# Side-chain preferences of a minibinder against a Streptomyces ABM domain

A phenylalanine on a β-strand marks the binding site on the target, an ABM domain-containing protein from Streptomyces. From this ring the site extends across strands and onto neighbouring helices. The binder is a 94-residue minibinder. All structures and changes in binding described here are computed, and none is confirmed by measurement.

Target sequence: MTSGFALVARFELRDEAGADAFDALVEQMLADVKVHEPGALAYIVHTVPDEPLTRIFYELYEDQAAFDRHQEQPHAQYFLTESEQHTCSLHVTFLRPDAGKTRW

Starting binder: ESLKELLKKGMSVEANKVPVSADEPFKIYIVPVGKDGTKAVIYYELNGEPNMDLWDIEVKDNSIIATSPDGKLKLEITIEEKDGKLIVKKAKRL

The predicted pose of the binder on its target:
Amino acid sequence: MTSGFALVARFELRDEAGADAFDALVEQMLADVKVHEPGALAYIVHTVPDEPLTRIFYELYEDQAAFDRHQEQPHAQYFLTESEQHTCSLHVTFLRPDAGKTRW
Amino acid sequence: ESLKELLKKGMSVEANKVPVSADEPFKIYIVPVGKDGTKAVIYYELNGEPNMDLWDIEVKDNSIIATSPDGKLKLEITIEEKDGKLIVKKAKRL
């Protein structure tokens, strides 16, 4: 049985200046994820072609406990708090990992 | 000091799992994100199905009243102050 806990987070942003500020906050948060969260197996932020104000996060955690720990991190809460001013909406679709291949 | 005033000062609510003793037990985390106390990122599980969105919130007494983005779900989230921190005590689907 496939294990893991995954999600896609879709952010719609207010304007291009806000998107630039959002991206800077993402860079800060990702640095902390890389150092502090070995249970975050993938954390990839995407731009979307022809949608300059959309960012899509793909996140894969080893299990729900790892996801829960991410939600409790100061860097994760800081990101959500400081990015809210640039955010029109956030929606998360949770996923059950089934099959796949990751980058080598 | 009231819950409303504490949230406006930027005092965070500790994210935790809160077993609901009502007919629909679920887990909830809440991260207040708006600096005027009107927004929060809320994770919740209902019947084992996780959900997470940016929600509108309103403070009422010692509770946060949270309305989902589509307006279909409304939660009363009771907050208590313990050891200088705000924690979720329980949540109730309205």

In the starting model, binder Y43, P50 and M52 gather around that phenylalanine, target F94. The binder's fourth strand pairs with the target backbone at L90 and V92, while its second strand lies against target Q77, L80, T81 and E84. Each design is built on the current lead, the best sequence so far, and is compared with it.

## The third strand and the binder's loops

In simulations of the complex, the variant with Y to F at position 43 is predicted to bind less favorably than the starting design. The tyrosine hydrogen-bonds to target Q64 and rests against F67 and F94, whereas the variant has no reliable placement. Phenylalanine keeps the ring but lacks the hydroxyl, which suggests that the polar tip matters here.

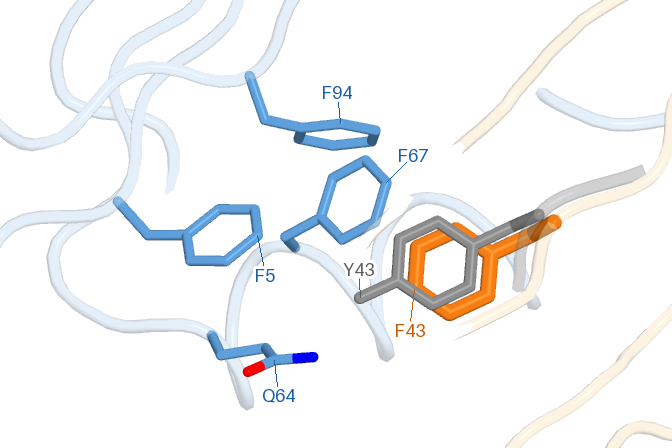
Y to F at position 43, with the old side chain in gray, the new one in orange, and target F5, Q64, F67 and F94 in blue. Here and below, any dashes link polar atoms that lie close in one sampled model; the description keeps to bonds found in a majority of the models.

The predicted outcome of E to Y at position 14 is essentially no change. Neither residue keeps a steady contact with the target from this loop, so the new ring apparently has nothing to work on. The glutamate stays.

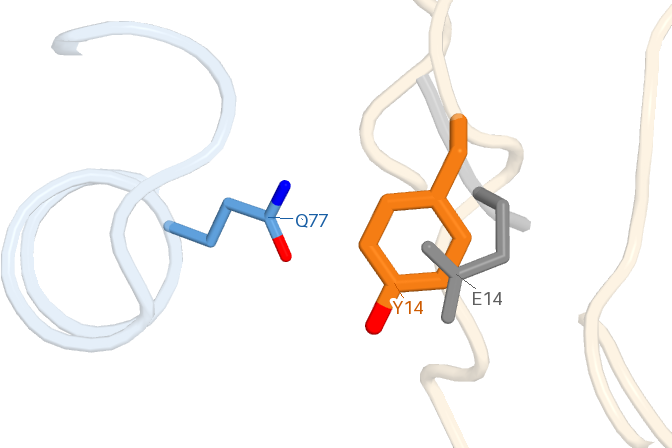
E to Y at position 14, with target Q77.

The variant with D to N at position 36 shows poorer predicted binding. This loop aspartate has no persistent partner on the target, yet neutralizing it leaves the docking uncertain. The contacts do not explain the loss.

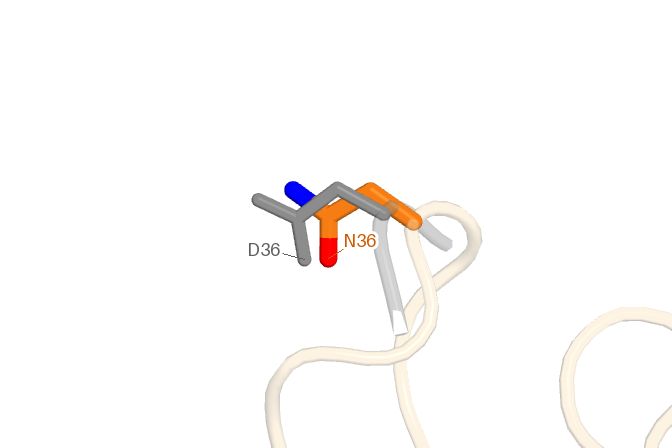
D to N at position 36, with no target residue close enough to be drawn.

For V to A at position 41, the prediction is a large loss of affinity. The valine, on the third strand, sits against target L80 and L90, and the variant finds no convincing pose. Alanine is probably too small to cover these leucines, leaving a gap in a hydrophobic patch.

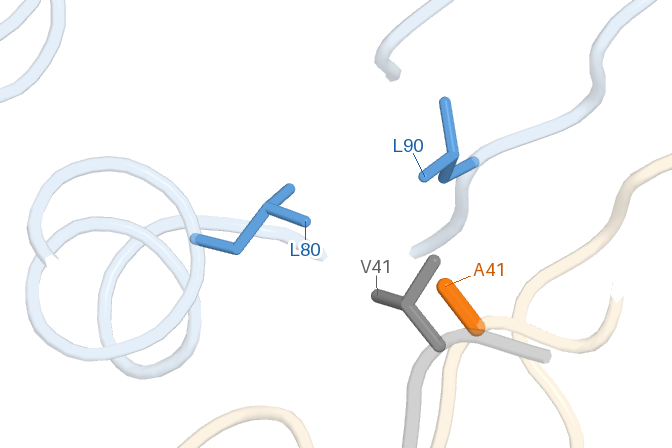
V to A at position 41, with target L80 and L90.

## The fourth strand near target F94

Given N to W at position 51, the binder is expected to bind much worse. The asparagine only grazes target F94, and with tryptophan the complex cannot be modelled with confidence. A bulky indole may crowd the paired strands, even with an aromatic neighbour close by.

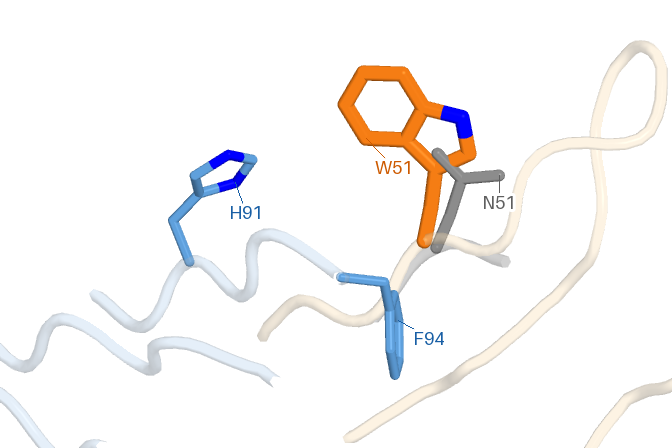
N to W at position 51, with target H91 and F94.

With M to P at position 52, the binder is predicted to fall far short of the current lead. Methionine packs against target Q71, V92 and F94, and its backbone hydrogen-bonds to that of V92. The variant has no dependable pose. Proline lacks an amide hydrogen and fits poorly in strands, so it plausibly disrupts both pairing and packing.

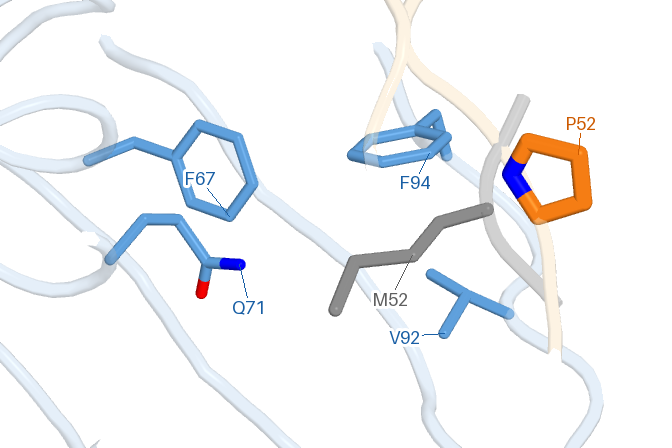
M to P at position 52, with the variant laid onto the earlier design's pose beside target F67, Q71, V92 and F94.

## The rim at target E84

The variant with K to N at position 39 is computed to bind less favorably than the current lead. The lysine, on the third strand, just brushes target E84, and the asparagine variant does not settle into a clear position. A shorter, neutral side chain presumably gives up what attraction there is to the glutamate.

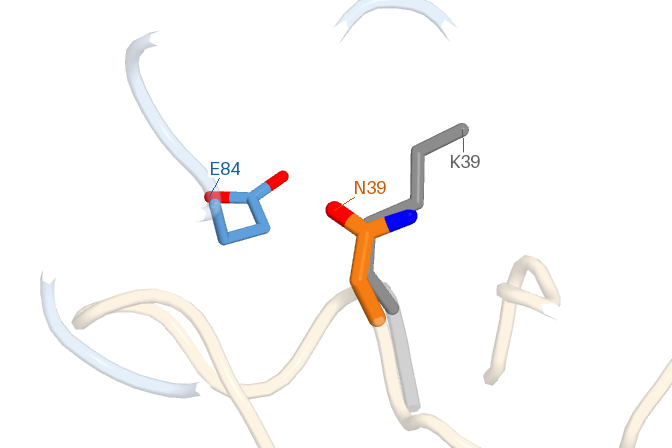
K to N at position 39, with target E84.

The computed outcome of K to R at position 39 is a large improvement. Where lysine scarcely reaches target E84, arginine lies against it, forms a salt bridge with it, and hydrogen-bonds to the backbone of E84, T87 and C88. The flat guanidinium group can donate in several directions at once, which likely suits this spot where a helix gives way to a loop. The backbone of binder P32 also gains a hydrogen bond to target T81. This design becomes the current lead.

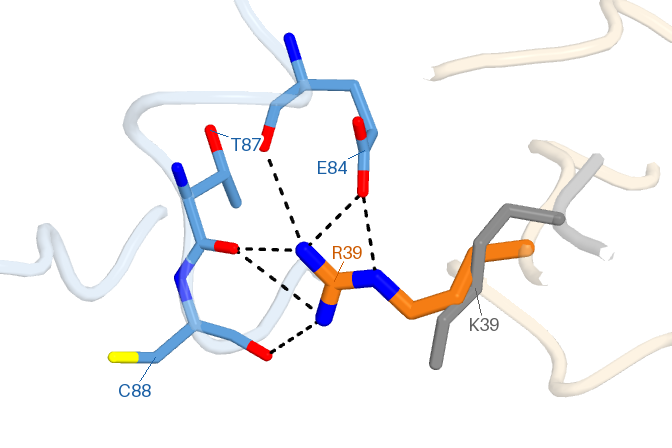
K to R at position 39, with target E84, T87 and C88.

## Along the target's strand from L90 to R96

The variant with D to I at position 53 shows far poorer predicted binding. Aspartate both touches and hydrogen-bonds to target H91. Isoleucine keeps only the packing, and the bond from binder P32 to target T81 also goes. The histidine appears to favor a polar partner.

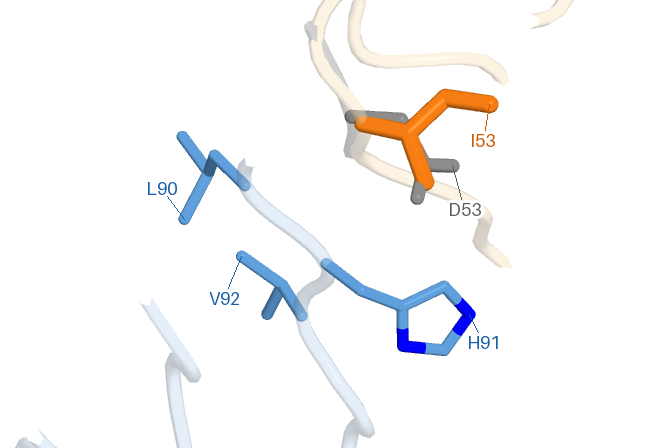
D to I at position 53, with target L90, H91 and V92.

For M to L at position 52, a large loss of affinity is predicted. Methionine's contacts with target Q71, V92 and F94 give way to an uncertain pose. Leucine can still pair as a strand, so side-chain shape is the likelier cause: its branch may not fit where a slender, flexible chain does.

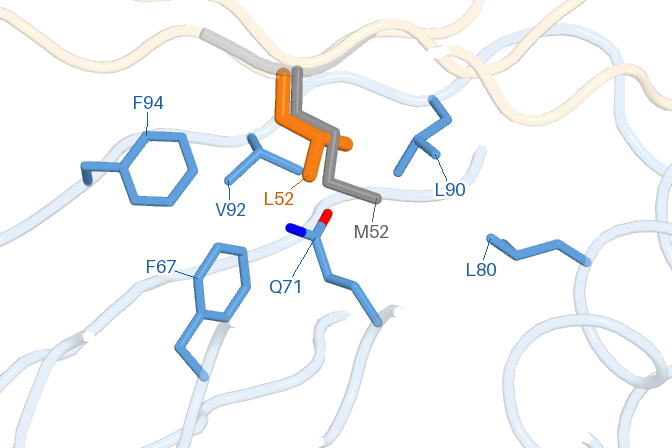
M to L at position 52, with target F67, Q71, L80, L90, V92 and F94.

If the binder carries E to I at position 49, it is expected to bind worse. The glutamate, which forms a salt bridge with target R96 in the starting model, only skims it in the current lead. Isoleucine makes no lasting contact, and binder P32 loses its bond to target T81. Even a loose pairing of charges may therefore help.

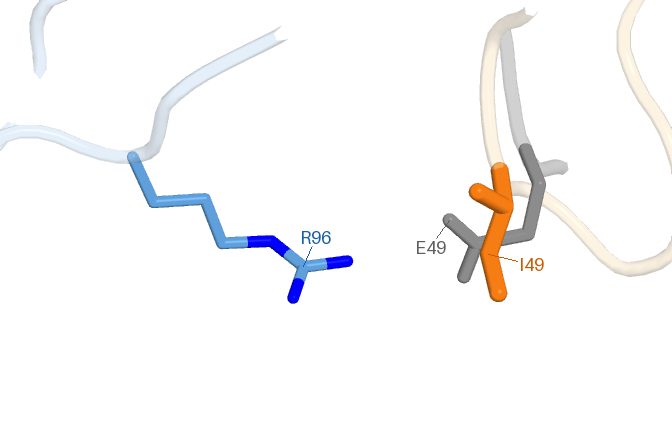
E to I at position 49, with target R96.

With D to G at position 53, the binder is predicted to underperform the current lead, by less than it does with isoleucine. The contacts with target H91 vanish, leaving a faint touch on L90. Binder M52 and L54 lose their backbone bonds to target V92 and L90, and binder P32 loses its bond to T81. Glycine's flexibility may loosen the strand, but the failing both replacements share is the missing hydrogen bond to the histidine.

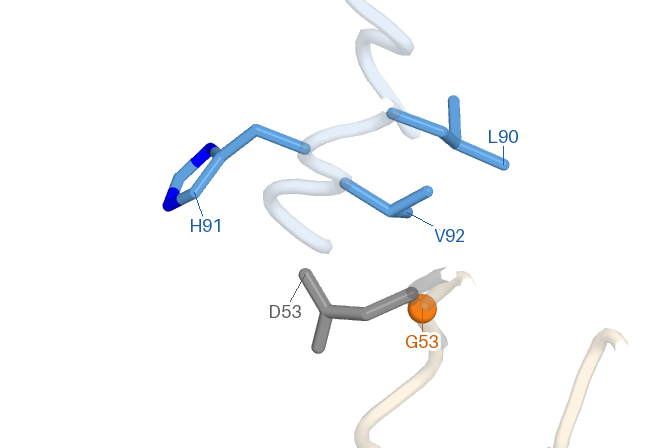
D to G at position 53, with target L90, H91 and V92.

## The helical face and the adjoining hydrophobic surface

In the modelled complex, the variant with P to M at position 32 is predicted to bind more favorably. Proline, on the second strand, offers a backbone hydrogen bond to target T81. Methionine instead packs against Q77 and L80, and this nonpolar reach onto the helix plausibly accounts for the gain.

The interface also shifts. Binder Y43 now touches and hydrogen-bonds to target D68 but leaves F94. Binder V33 loses target E84, binder E45 loses its bond to target Q64, and binder D36 comes near the like-charged target E84. The mutation joins R39 in the current lead.

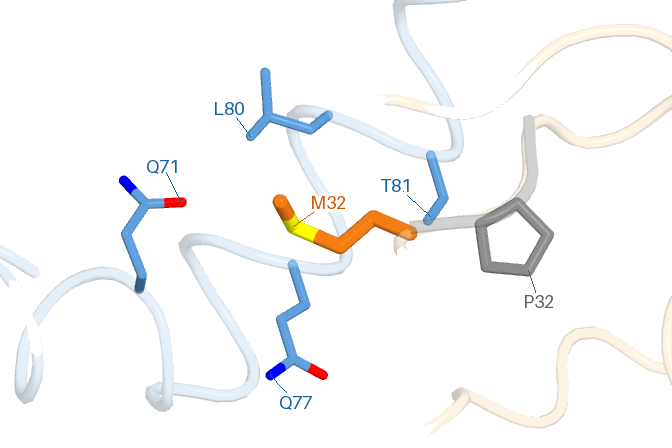
P to M at position 32, with target Q71, Q77, L80 and T81.

The predicted outcome of M to Y at position 52 is a loss. Tyrosine retains methionine's contacts with target Q71, V92 and F94, adds F67, L80 and L90, and hydrogen-bonds to Q71. Meanwhile target L90 loses binder V41 and gains binder L54. The rigid ring may be displacing useful packing, so touching more residues need not mean fitting better.

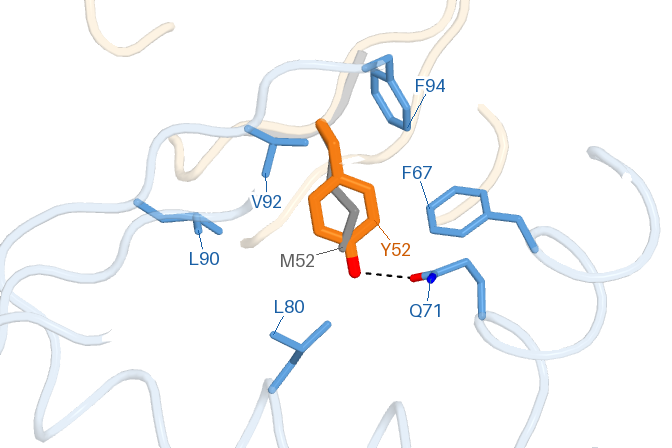
M to Y at position 52, with target F67, Q71, L80, L90, V92 and F94.

The variant with P to V at position 50 shows about the same predicted binding. Both residues rest on target F5 and F94, which suggests that either compact, nonpolar side chain covers these rings adequately. The proline is kept.

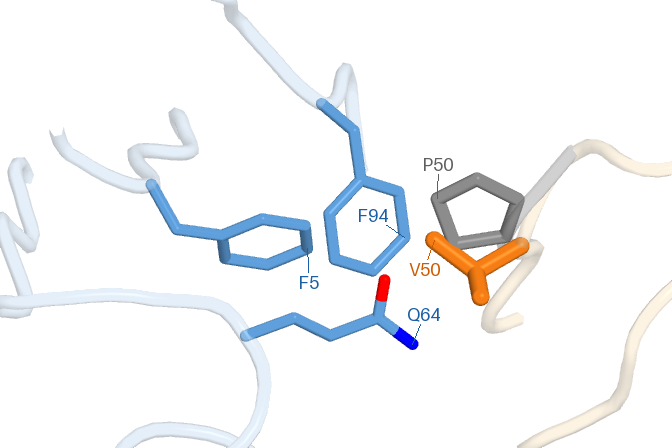
P to V at position 50, with target F5, Q64 and F94.

## The acidic patch at target E82 and E84

For R to I at position 39, the prediction is a large drop in affinity. Arginine's salt bridge to target E84 and its bonds to the backbone of E84, T87 and C88 are beyond an isoleucine, and the variant cannot be placed reliably. Removing the positive charge near target R14 evidently does not compensate. As with asparagine, a shorter, uncharged residue seems ill suited here.

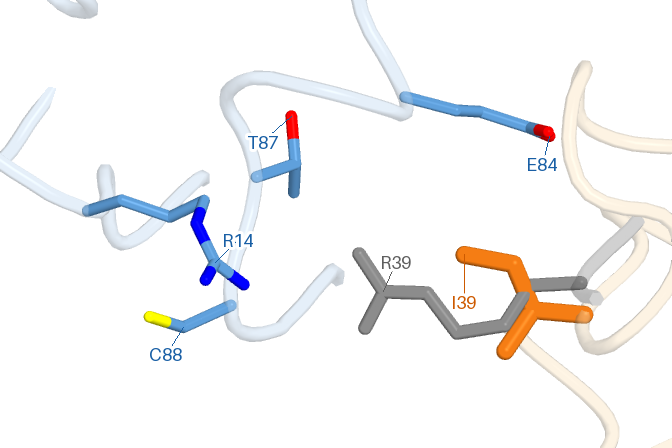
R to I at position 39, with target R14, E84, T87 and C88.

Given K to Q at position 35, the binder is expected to bind much as before. The loop lysine forms a salt bridge with target E82, while glutamine touches and hydrogen-bonds to the same residue. One polar contact seems to stand in for the other, and the lysine remains.

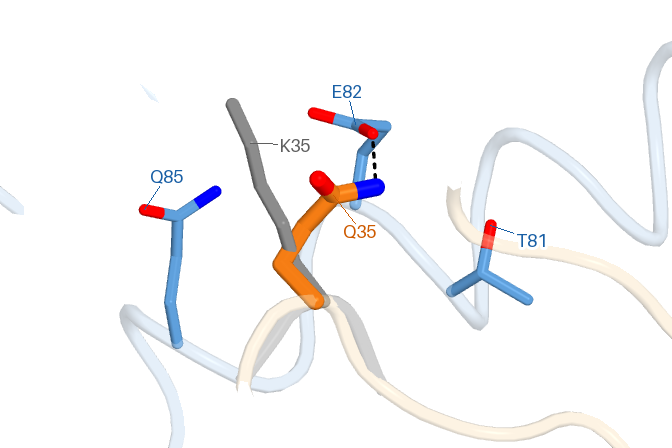
K to Q at position 35, with target T81, E82 and Q85.

## What the target asks of a binder

The best design combines K to R at position 39 with P to M at position 32. Its interface is modelled with confidence, and it is predicted to bind far better than the starting design.

Final binder: ESLKELLKKGMSVEANKVPVSADEPFKIYIVMVGKDGTRAVIYYELNGEPNMDLWDIEVKDNSIIATSPDGKLKLEITIEEKDGKLIVKKAKRL

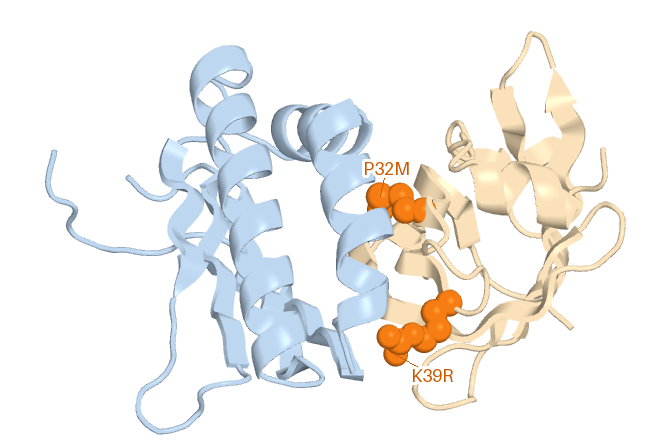
The final complex, with the target in pale blue, the binder in pale orange, and the side chains that differ from the start as orange spheres.

The predictions favor a hydrophobic centre bordered by specific polar contacts. In the centre, they prefer methionine at binder position 32 against target Q77 and L80, valine at 41 over L80 and L90, and methionine at 52 against Q71, V92 and F94. At the border, they favor arginine at 39 for target E84 and the nearby backbone, and tyrosine at 43 for Q64 and D68. Aspartate is also preferred at 36 and 53, and glutamate at 49, although these preferences are tested only before methionine enters position 32.

There is latitude at binder position 50, which accepts proline or valine, at 35, which accepts lysine or glutamine, and at 14. The predictions argue against shrinking 41, removing the hydroxyl at 43, placing tryptophan at 51, and putting proline, leucine or tyrosine at 52. They likewise disfavor shorter, neutral residues at 39, and isoleucine wherever it replaces a charged residue facing target E84, H91 or R96.